# Substitutions in a minibinder against a Borrelia duttonii STAS protein

The target was a putative STAS superfamily protein from Borrelia duttonii.

Target sequence: MEKDTFQSNVFYMCKGDSIFIKLINRFTALYSVNFKTFIKNTFINNNDKINNLYIDLSETQYLDSTFMGVFLYIDNKSNEHKKNFKIINSSKEALQNLRSLGLEKIIKNRK

Starting minibinder: SEEELVERLLKKLLEYVSEAMEEELKKLGFNSKEVVEMQKEQIRKKVRSMIRYRRRKGLESVEELLGKSPEEVAEAFAEYIFGDAVKYVEEN

Backbone model:
Amino acid sequence: MEKDTFQSNVFYMCKGDSIFIKLINRFTALYSVNFKTFIKNTFINNNDKINNLYIDLSETQYLDSTFMGVFLYIDNKSNEHKKNFKIINSSKEALQNLRSLGLEKIIKNRK
Amino acid sequence: SEEELVERLLKKLLEYVSEAMEEELKKLGFNSKEVVEMQKEQIRKKVRSMIRYRRRKGLESVEELLGKSPEEVAEAFAEYIFGDAVKYVEEN
């Protein structure tokens, strides 16, 4: 199938010193470089009082390992710059994959 | 009509969208007017669902929201989109 039945989309919001991002549908290697550059420019290299990044996966259907590698990049850079990065509403399957990358500490689920 | 309210809220919401946001979407590979219009259509769908949600819950009327600033409309939209995430952050 050349086309998914659901189009991928990114919503983002700045509130106070925080950026919230919601990832809708599927995110793969196709998006990885551009998403990494987006986060680098808006969060990591933004010295204008942006201190927190929250990525909401509640409507995310699929993440491949290459895209999840961007989360490892973000975690490393946020620690280096003393900024806070958390992933919210990860599914149990996504949680297992994120743990295999050593990202368990950035995951924030209600349970 | 519902569609008229959707378009008016969408227009006001997009007034809040900064040039920096459009530039960052271009960096994500969204670098044509066609792609920007596709993004606006996704926002329109969410605005429609927000209107239906607010009517079901008896919240502030859509007409009252139209009287607010573009920033206030964007905040209401963001609370609809991100409500659970914001709640988690505030509860910590």
């Amino acid at each position: 199938m050349e086309k998914d039945t659901f189009q991928s989309n990114v919503f983002y919001m700045c509130k106070g010193d925080s950026i919230f991002i919601k990832l809708i549908n599927r995110f793969t290697a196709l998006y990885s470089v551009n998403f990494k550059t987006f986060i680098k420019n808006t969060f990591i290299n933004n010295n204008d009082k942006i201190n927190n990044l929250y990525i909401d996966l509640s409507e995310t259907q699929y993440l491949d390992s290459t895209f999840m590698g961007v989360f490892l990049y973000i975690d490393n850079k946020s620690n280096e710059h003393k900024k806070n990065f958390k992933i919210i509403n990860s599914s149990k399957e996504a949680l297992q994959n994120l743990r295999s990358l050593g990202l368990e500490k950035i995951i924030k689920n209600r349970k | 009509s519902e569609e008229e309210l959707v378009e008016r809220l969408l227009k006001k919401l997009l007034e809040y969208v900064s040039e920096a946001m459009e530039e960052e979407l271009k960096k994500l590979g969204f670098n044509s007017k066609e792609v920007v219009e596709m993004q606006k259509e996704q926002i329109r769908k969410k605005v429609r669902s927000m209107i239906r949600y607010r009517r079901r819950k008896g919240l502030e009327s859509v007409e009252e929201l139209l009287g607010k600033s573009p920033e206030e409309v964007a905040e209401a939209f963001a609370e609809y989109i991100f409500g659970d995430a914001v709640k988690y952050v505030e509860e910590n």

Every structure and every effect on binding described here was predicted by computation, and none was measured.

1. We began with L28H+K46L. Binder L28 lay against target F35 and F38 and made a backbone hydrogen bond to N34, while binder K46 touched target F11 and formed a salt bridge with E59. This variant was predicted to underperform the running best, our starting design. It had no reliable pose, so we could only suspect the loss of a greasy contact, a charge pair or both.

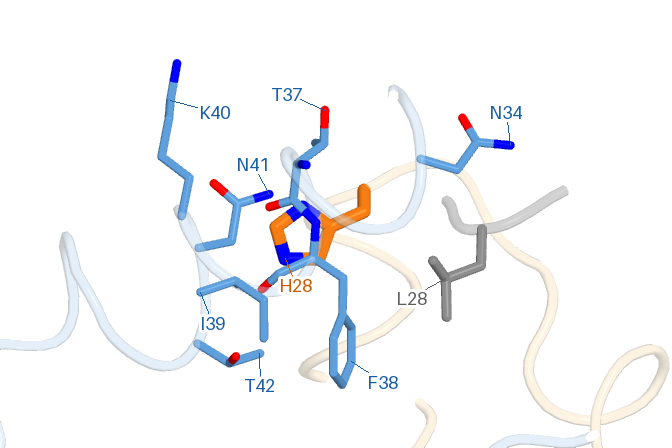
L28H overlaid on the earlier pose near target N34 and F38, with the old side chain gray, the new one orange and target residues blue. In every panel, a dashed line is a polar contact in that particular model; the description keeps to bonds found in a majority of the models.

2. Next came Q42H+F82Q. Binder Q42 rested on target N9, and binder F82 sat among target F11, Y12, M13, F20, I21 and K22. With the running best as the baseline, the pair lowered predicted affinity. The binder could not be placed confidently; a polar amide was plausibly a poor substitute for a ring in such hydrophobic surroundings.

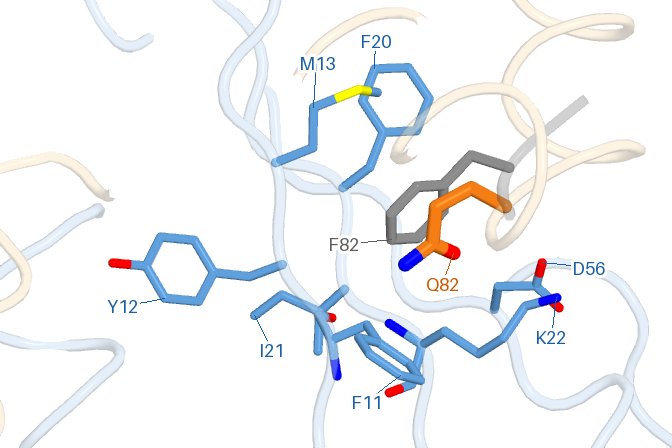
F82Q overlaid on the earlier pose among target F11, M13 and F20.

3. In F77D+V89M, binder F77 had leaned on target F11, and binder V89 on target F20 and Y54. Benchmarked against the running best, the variant ranked far lower for predicted binding. Its pose was uncertain. A charge beside an aromatic ring could have been costly, as could a longer side chain in valine's place.

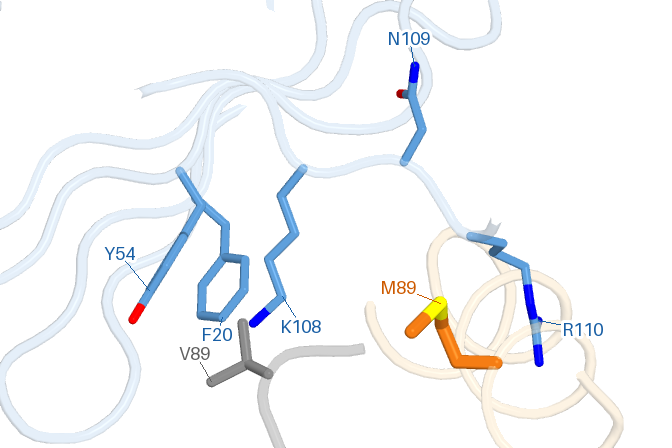
V89M overlaid on the earlier pose beside target F20 and Y54.

4. F77N+F82N replaced two binder rings that both touched target F11. When we introduced it, we saw much looser predicted binding and no dependable pose. Small polar asparagines presumably could not cover the nonpolar surface that the phenylalanines had buried.

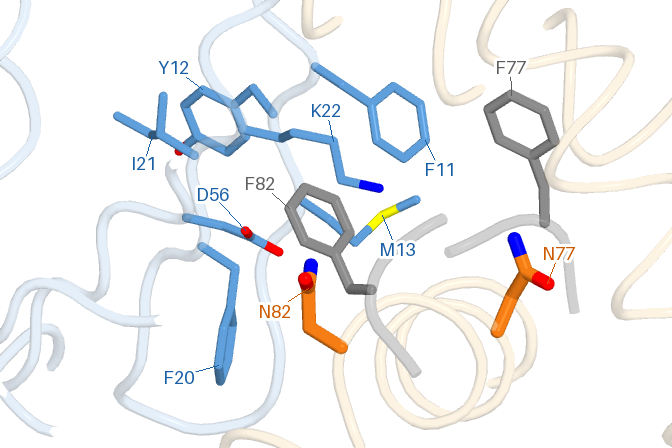
F77N+F82N near target F11, M13 and F20.

5. I81V+F82Y altered neighbors in the binder's fifth helix. Alongside F82, I81 had contacted target F11 and K22, with a backbone hydrogen bond to the latter. Predicted affinity was severely compromised, and the pose was unresolved. Both substitutions looked conservative, but one removed a carbon and the other added a hydroxyl, either of which could upset a close fit.

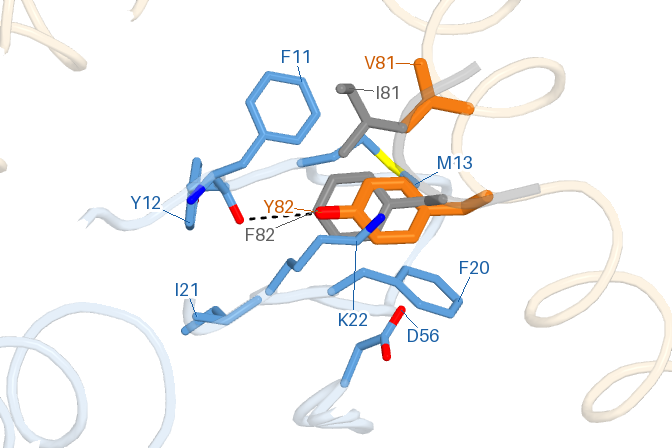
I81V+F82Y near target F11, F20 and K22.

6. We then came to L28V+A85P. Binder L28 met target F35 and F38, and binder A85 sat against target F20. This binder was expected to underperform the running best. No trustworthy pose emerged, but proline lacks the backbone hydrogen that a helix needs, so it may have distorted helix 5. The shorter valine could also have contributed.

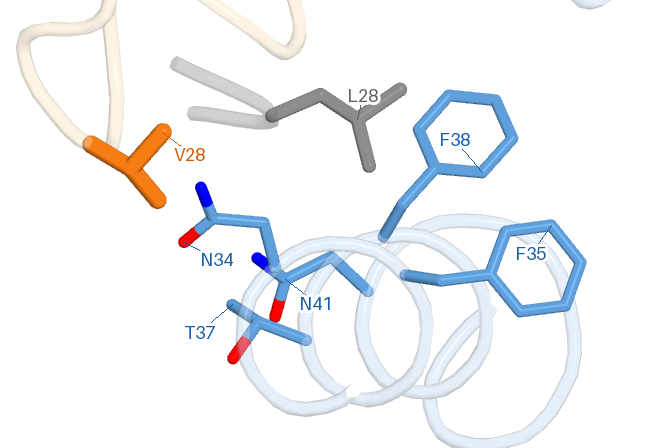
L28V overlaid on the earlier pose near target F35 and F38.

7. K27R+E75K changed binder K27, which only grazed target N34, and binder E75, which had no lasting contact. Relative to the running best, it kept predicted affinity about at baseline. Neither new residue engaged the target steadily, probably explaining why even a charge reversal was tolerated. The starting design remained the running best.

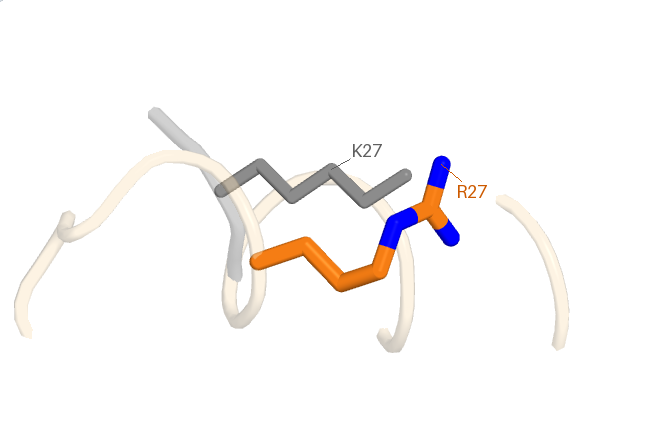
K27R with the old binder overlaid on the new pose and no target residue near enough to draw.

8. M21Q+F77R involved binder M21, a loop residue brushing target Y12, and binder F77, against target F11. Set beside the running best, it ranked much lower for computed binding, without a credible pose. Position 77 had now received acidic, neutral polar and basic residues, suggesting a preference for a hydrophobe, though each came with another substitution.

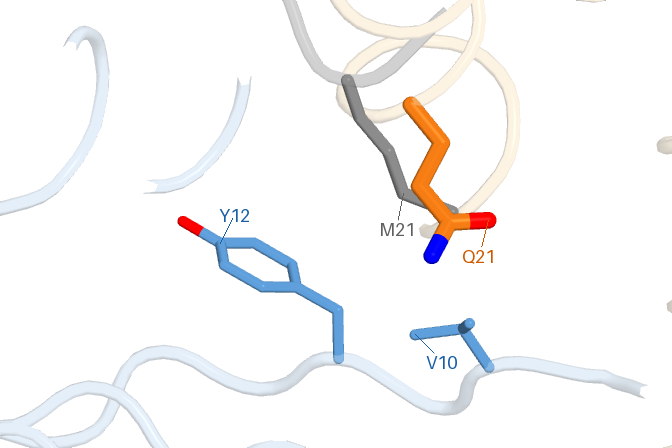
M21Q near target V10 and Y12.

9. E75M+F82Y paired a binder position clear of the target with the ring nestled among target F11, M13 and F20. Introducing it gave far looser modelled binding and no settled pose. Because position 75 had already tolerated lysine, suspicion fell on the tyrosine, whose hydroxyl may have lacked room or a partner.

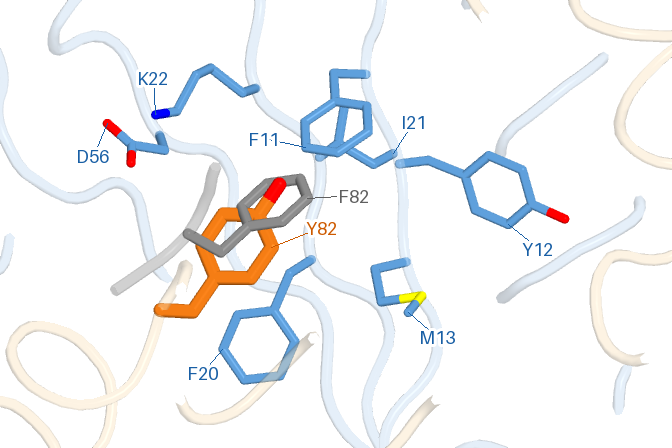
F82Y among target F11, M13 and F20.

10. In M21P+Y88E, binder M21 had skimmed target Y12, while binder Y88 had lain across target I88, K108, N109 and R110. Predicted affinity was greatly improved, and this became the running best. P21 made no steady contact, and E88 only brushed target I88 and K108.

The pose shifted, however. Binder K26 gained a backbone hydrogen bond with target C14, binder N31 settled on target Y12, and binder Q39 bonded to the backbone of target Q7. Binder L28 left target F38, and binder Q42 stopped packing against target N9. Proline may have stiffened the loop, or glutamate may have suited the basic neighborhood; we could not separate the two.

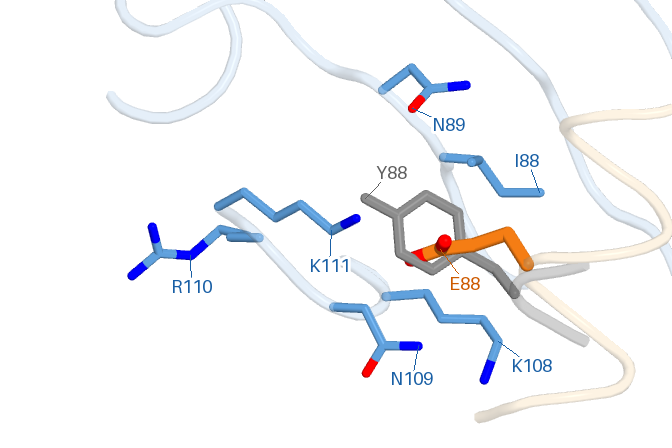
Y88E near target I88, K108 and R110.

11. On that background came I43V+F82L. Binder I43 touched target F11, and binder F82 still spanned target F11 to M13 and F20 to K22. The variant was predicted to underperform the running best by a wide margin. V43 kept its contact, but L82 reached only target M13, K15 and F20, and binder I81 lost its backbone bond to target K22. Hydrophobicity alone seemed insufficient without the ring's size and shape.

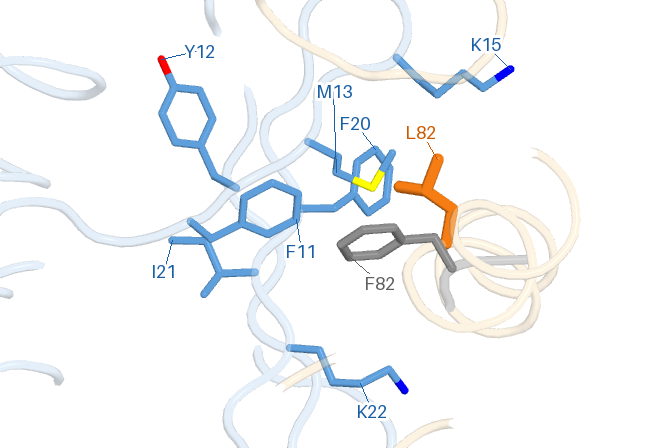
F82L near target M13, K15 and F20.

12. K46Q+V47I lay in helix 3, where binder K46 touched target F11 and paired with E59, and binder V47 made no steady contact. Against the running best, it raised predicted affinity and was carried forward. Q46 rested on target I24, I47 stayed off the target, and binder M38 gained a backbone bond to target S8. The salt bridge went, as did binder K26's bond to target C14 and some packing by binder I81 and F82. Helix 3 may have seated better, though the contacts did not clearly explain the gain.

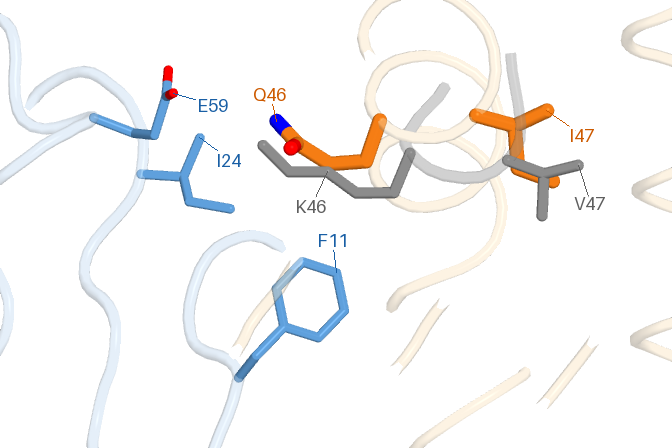
K46Q+V47I near target F11, I24 and E59.

13. Next was Q39S+F77T. Binder Q39 hydrogen-bonded to the backbone of target Q7 and V10 and touched S8 and F11; binder F77 by now only grazed target F11. Benchmarked against the running best, the variant ranked lower for predicted binding. S39 made only glancing contacts and T77 no steady ones, and new polar contacts elsewhere did not compensate. Serine was probably too short to bridge the two backbone sites.

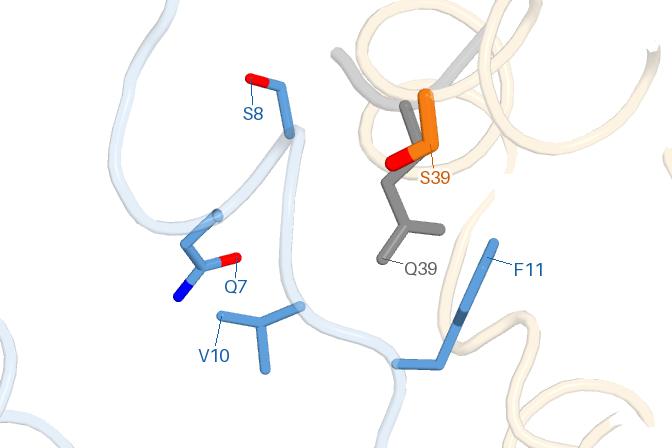
Q39S near target Q7, S8, V10 and F11.

14. Q39L+Y80E changed that same glutamine and binder Y80, which lightly touched target K22. With these introduced, we saw much looser predicted binding. Neither new residue held a contact, the pose moved, and binder M38 and Q42 lost their bonds to target S8 and N9. Leucine's side chain cannot hydrogen-bond, which may have released this stretch of the target.

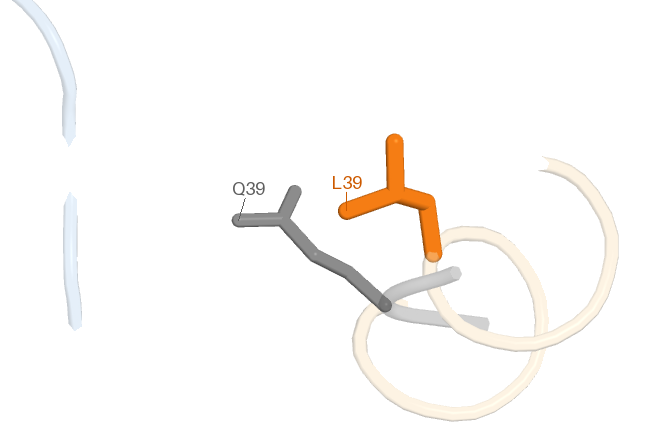
Q39L with the old binder overlaid on the new pose and no target residue near enough to draw.

15. In Q46V+E88Q, binder Q46 had rested on target I24, and binder E88 had skirted target I88, N89, K108 and N109. Predicted affinity was compromised. V46 met target F11 instead, and Q88 hydrogen-bonded to target N89, but binder M38 lost its bond to target S8 and binder E90 its salt bridge with target K15. Shorter reach at 46 or lost charge at 88 might have been responsible.

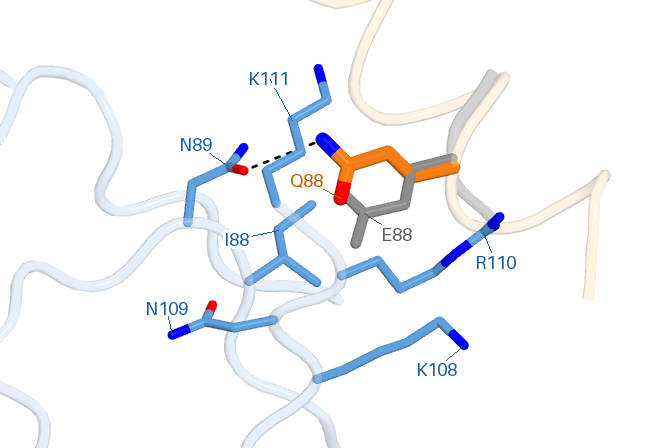
E88Q near target N89, K108 and R110.

16. Q39Y+F82Y put tyrosines where binder Q39 bonded to the target backbone and binder F82 met target F11, Y12, M13 and F20. This binder was expected to fall far short of the running best, and its placement was unreliable. Tyrosine at 82 had accompanied large predicted losses twice before, and a bulky ring at 39 seemed unlikely to reproduce an amide's bonds.

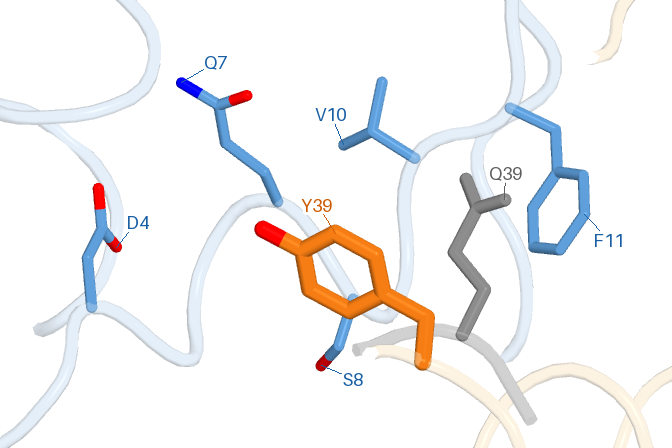
Q39Y near target Q7, S8, V10 and F11.

17. G29F+Q42S involved binder G29, a loop residue grazing target Y12 and M13, and binder Q42, which bonded to target N9 and touched F11 and I24. Relative to the running best, it sharply lowered predicted affinity. F29 made a backbone bond with target Y12. S42 bonded to the backbone of target S8 and kept F11, but missed N9 and I24, and binder Q46 also left target I24. Glutamine's reach, or glycine's flexibility, probably mattered more than the new bonds.

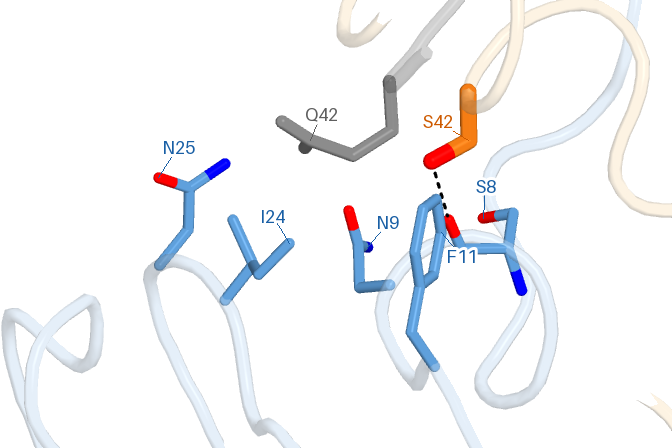
Q42S near target S8, N9, F11 and I24.

18. In V86L+E90P, binder V86 had touched target K15 and F20, and binder E90 had formed a salt bridge with that same lysine. Compared with the running best, the variant ranked lower for modelled binding. L86 kept only target F20, P90 just brushed target Y54, and binder D84 came close to the like-charged target D56. Losing both contacts to K15 was a plausible cause, along with proline's strain on the helix.

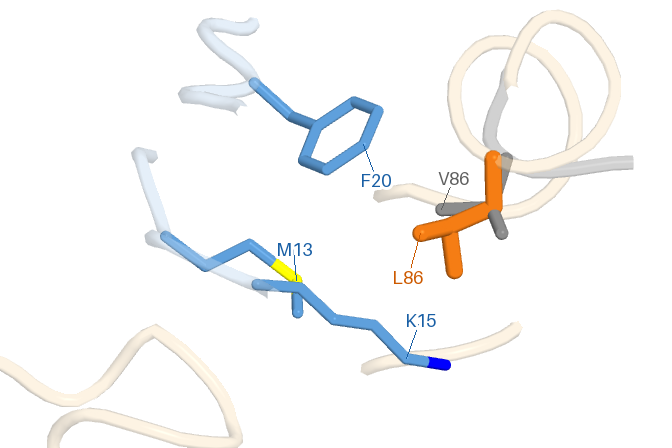
V86L near target M13, K15 and F20.

The overall best was variant 12, carrying M21P+K46Q+V47I+Y88E. It had a confidently modelled interface and was predicted to bind far better than the starting design.

Final sequence: SEEELVERLLKKLLEYVSEAPEEELKKLGFNSKEVVEMQKEQIRKQIRSMIRYRRRKGLESVEELLGKSPEEVAEAFAEYIFGDAVKEVEEN

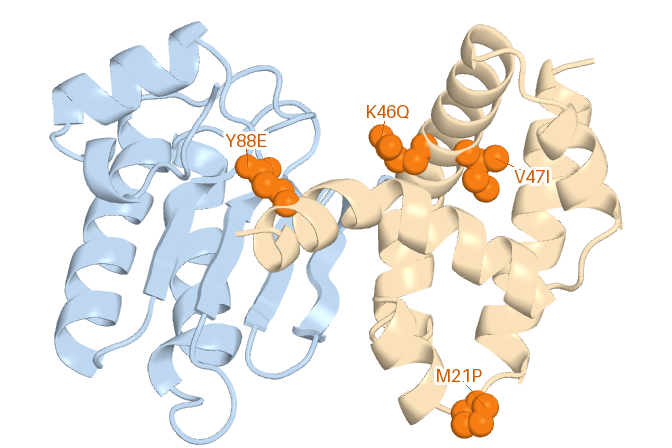
The final complex, with the target pale blue, the binder pale orange and side chains that differ from the start as orange spheres.

So what did this target want? The predictions favored hydrophobic cover for the strands bearing target F11, M13 and F20, supplied by binder I43, I81, A85, V86, V89 and above all phenylalanine at 82. Beside that, they favored long, neutral amides: binder Q39 for the backbone of target Q7 and V10, Q42 for target N9, Q46 against target I24, and N31 at target Y12. At the edge, they favored binder E90 opposite target K15, and proline at 21 together with glutamate at 88.

They disfavored variants with any tested replacement of binder F82, even tyrosine or leucine, as well as those with polar residues at 77, shorter or hydrophobic replacements for the glutamines, or proline in helix 5. Since the substitutions always came in pairs, each of these preferences remained an inference.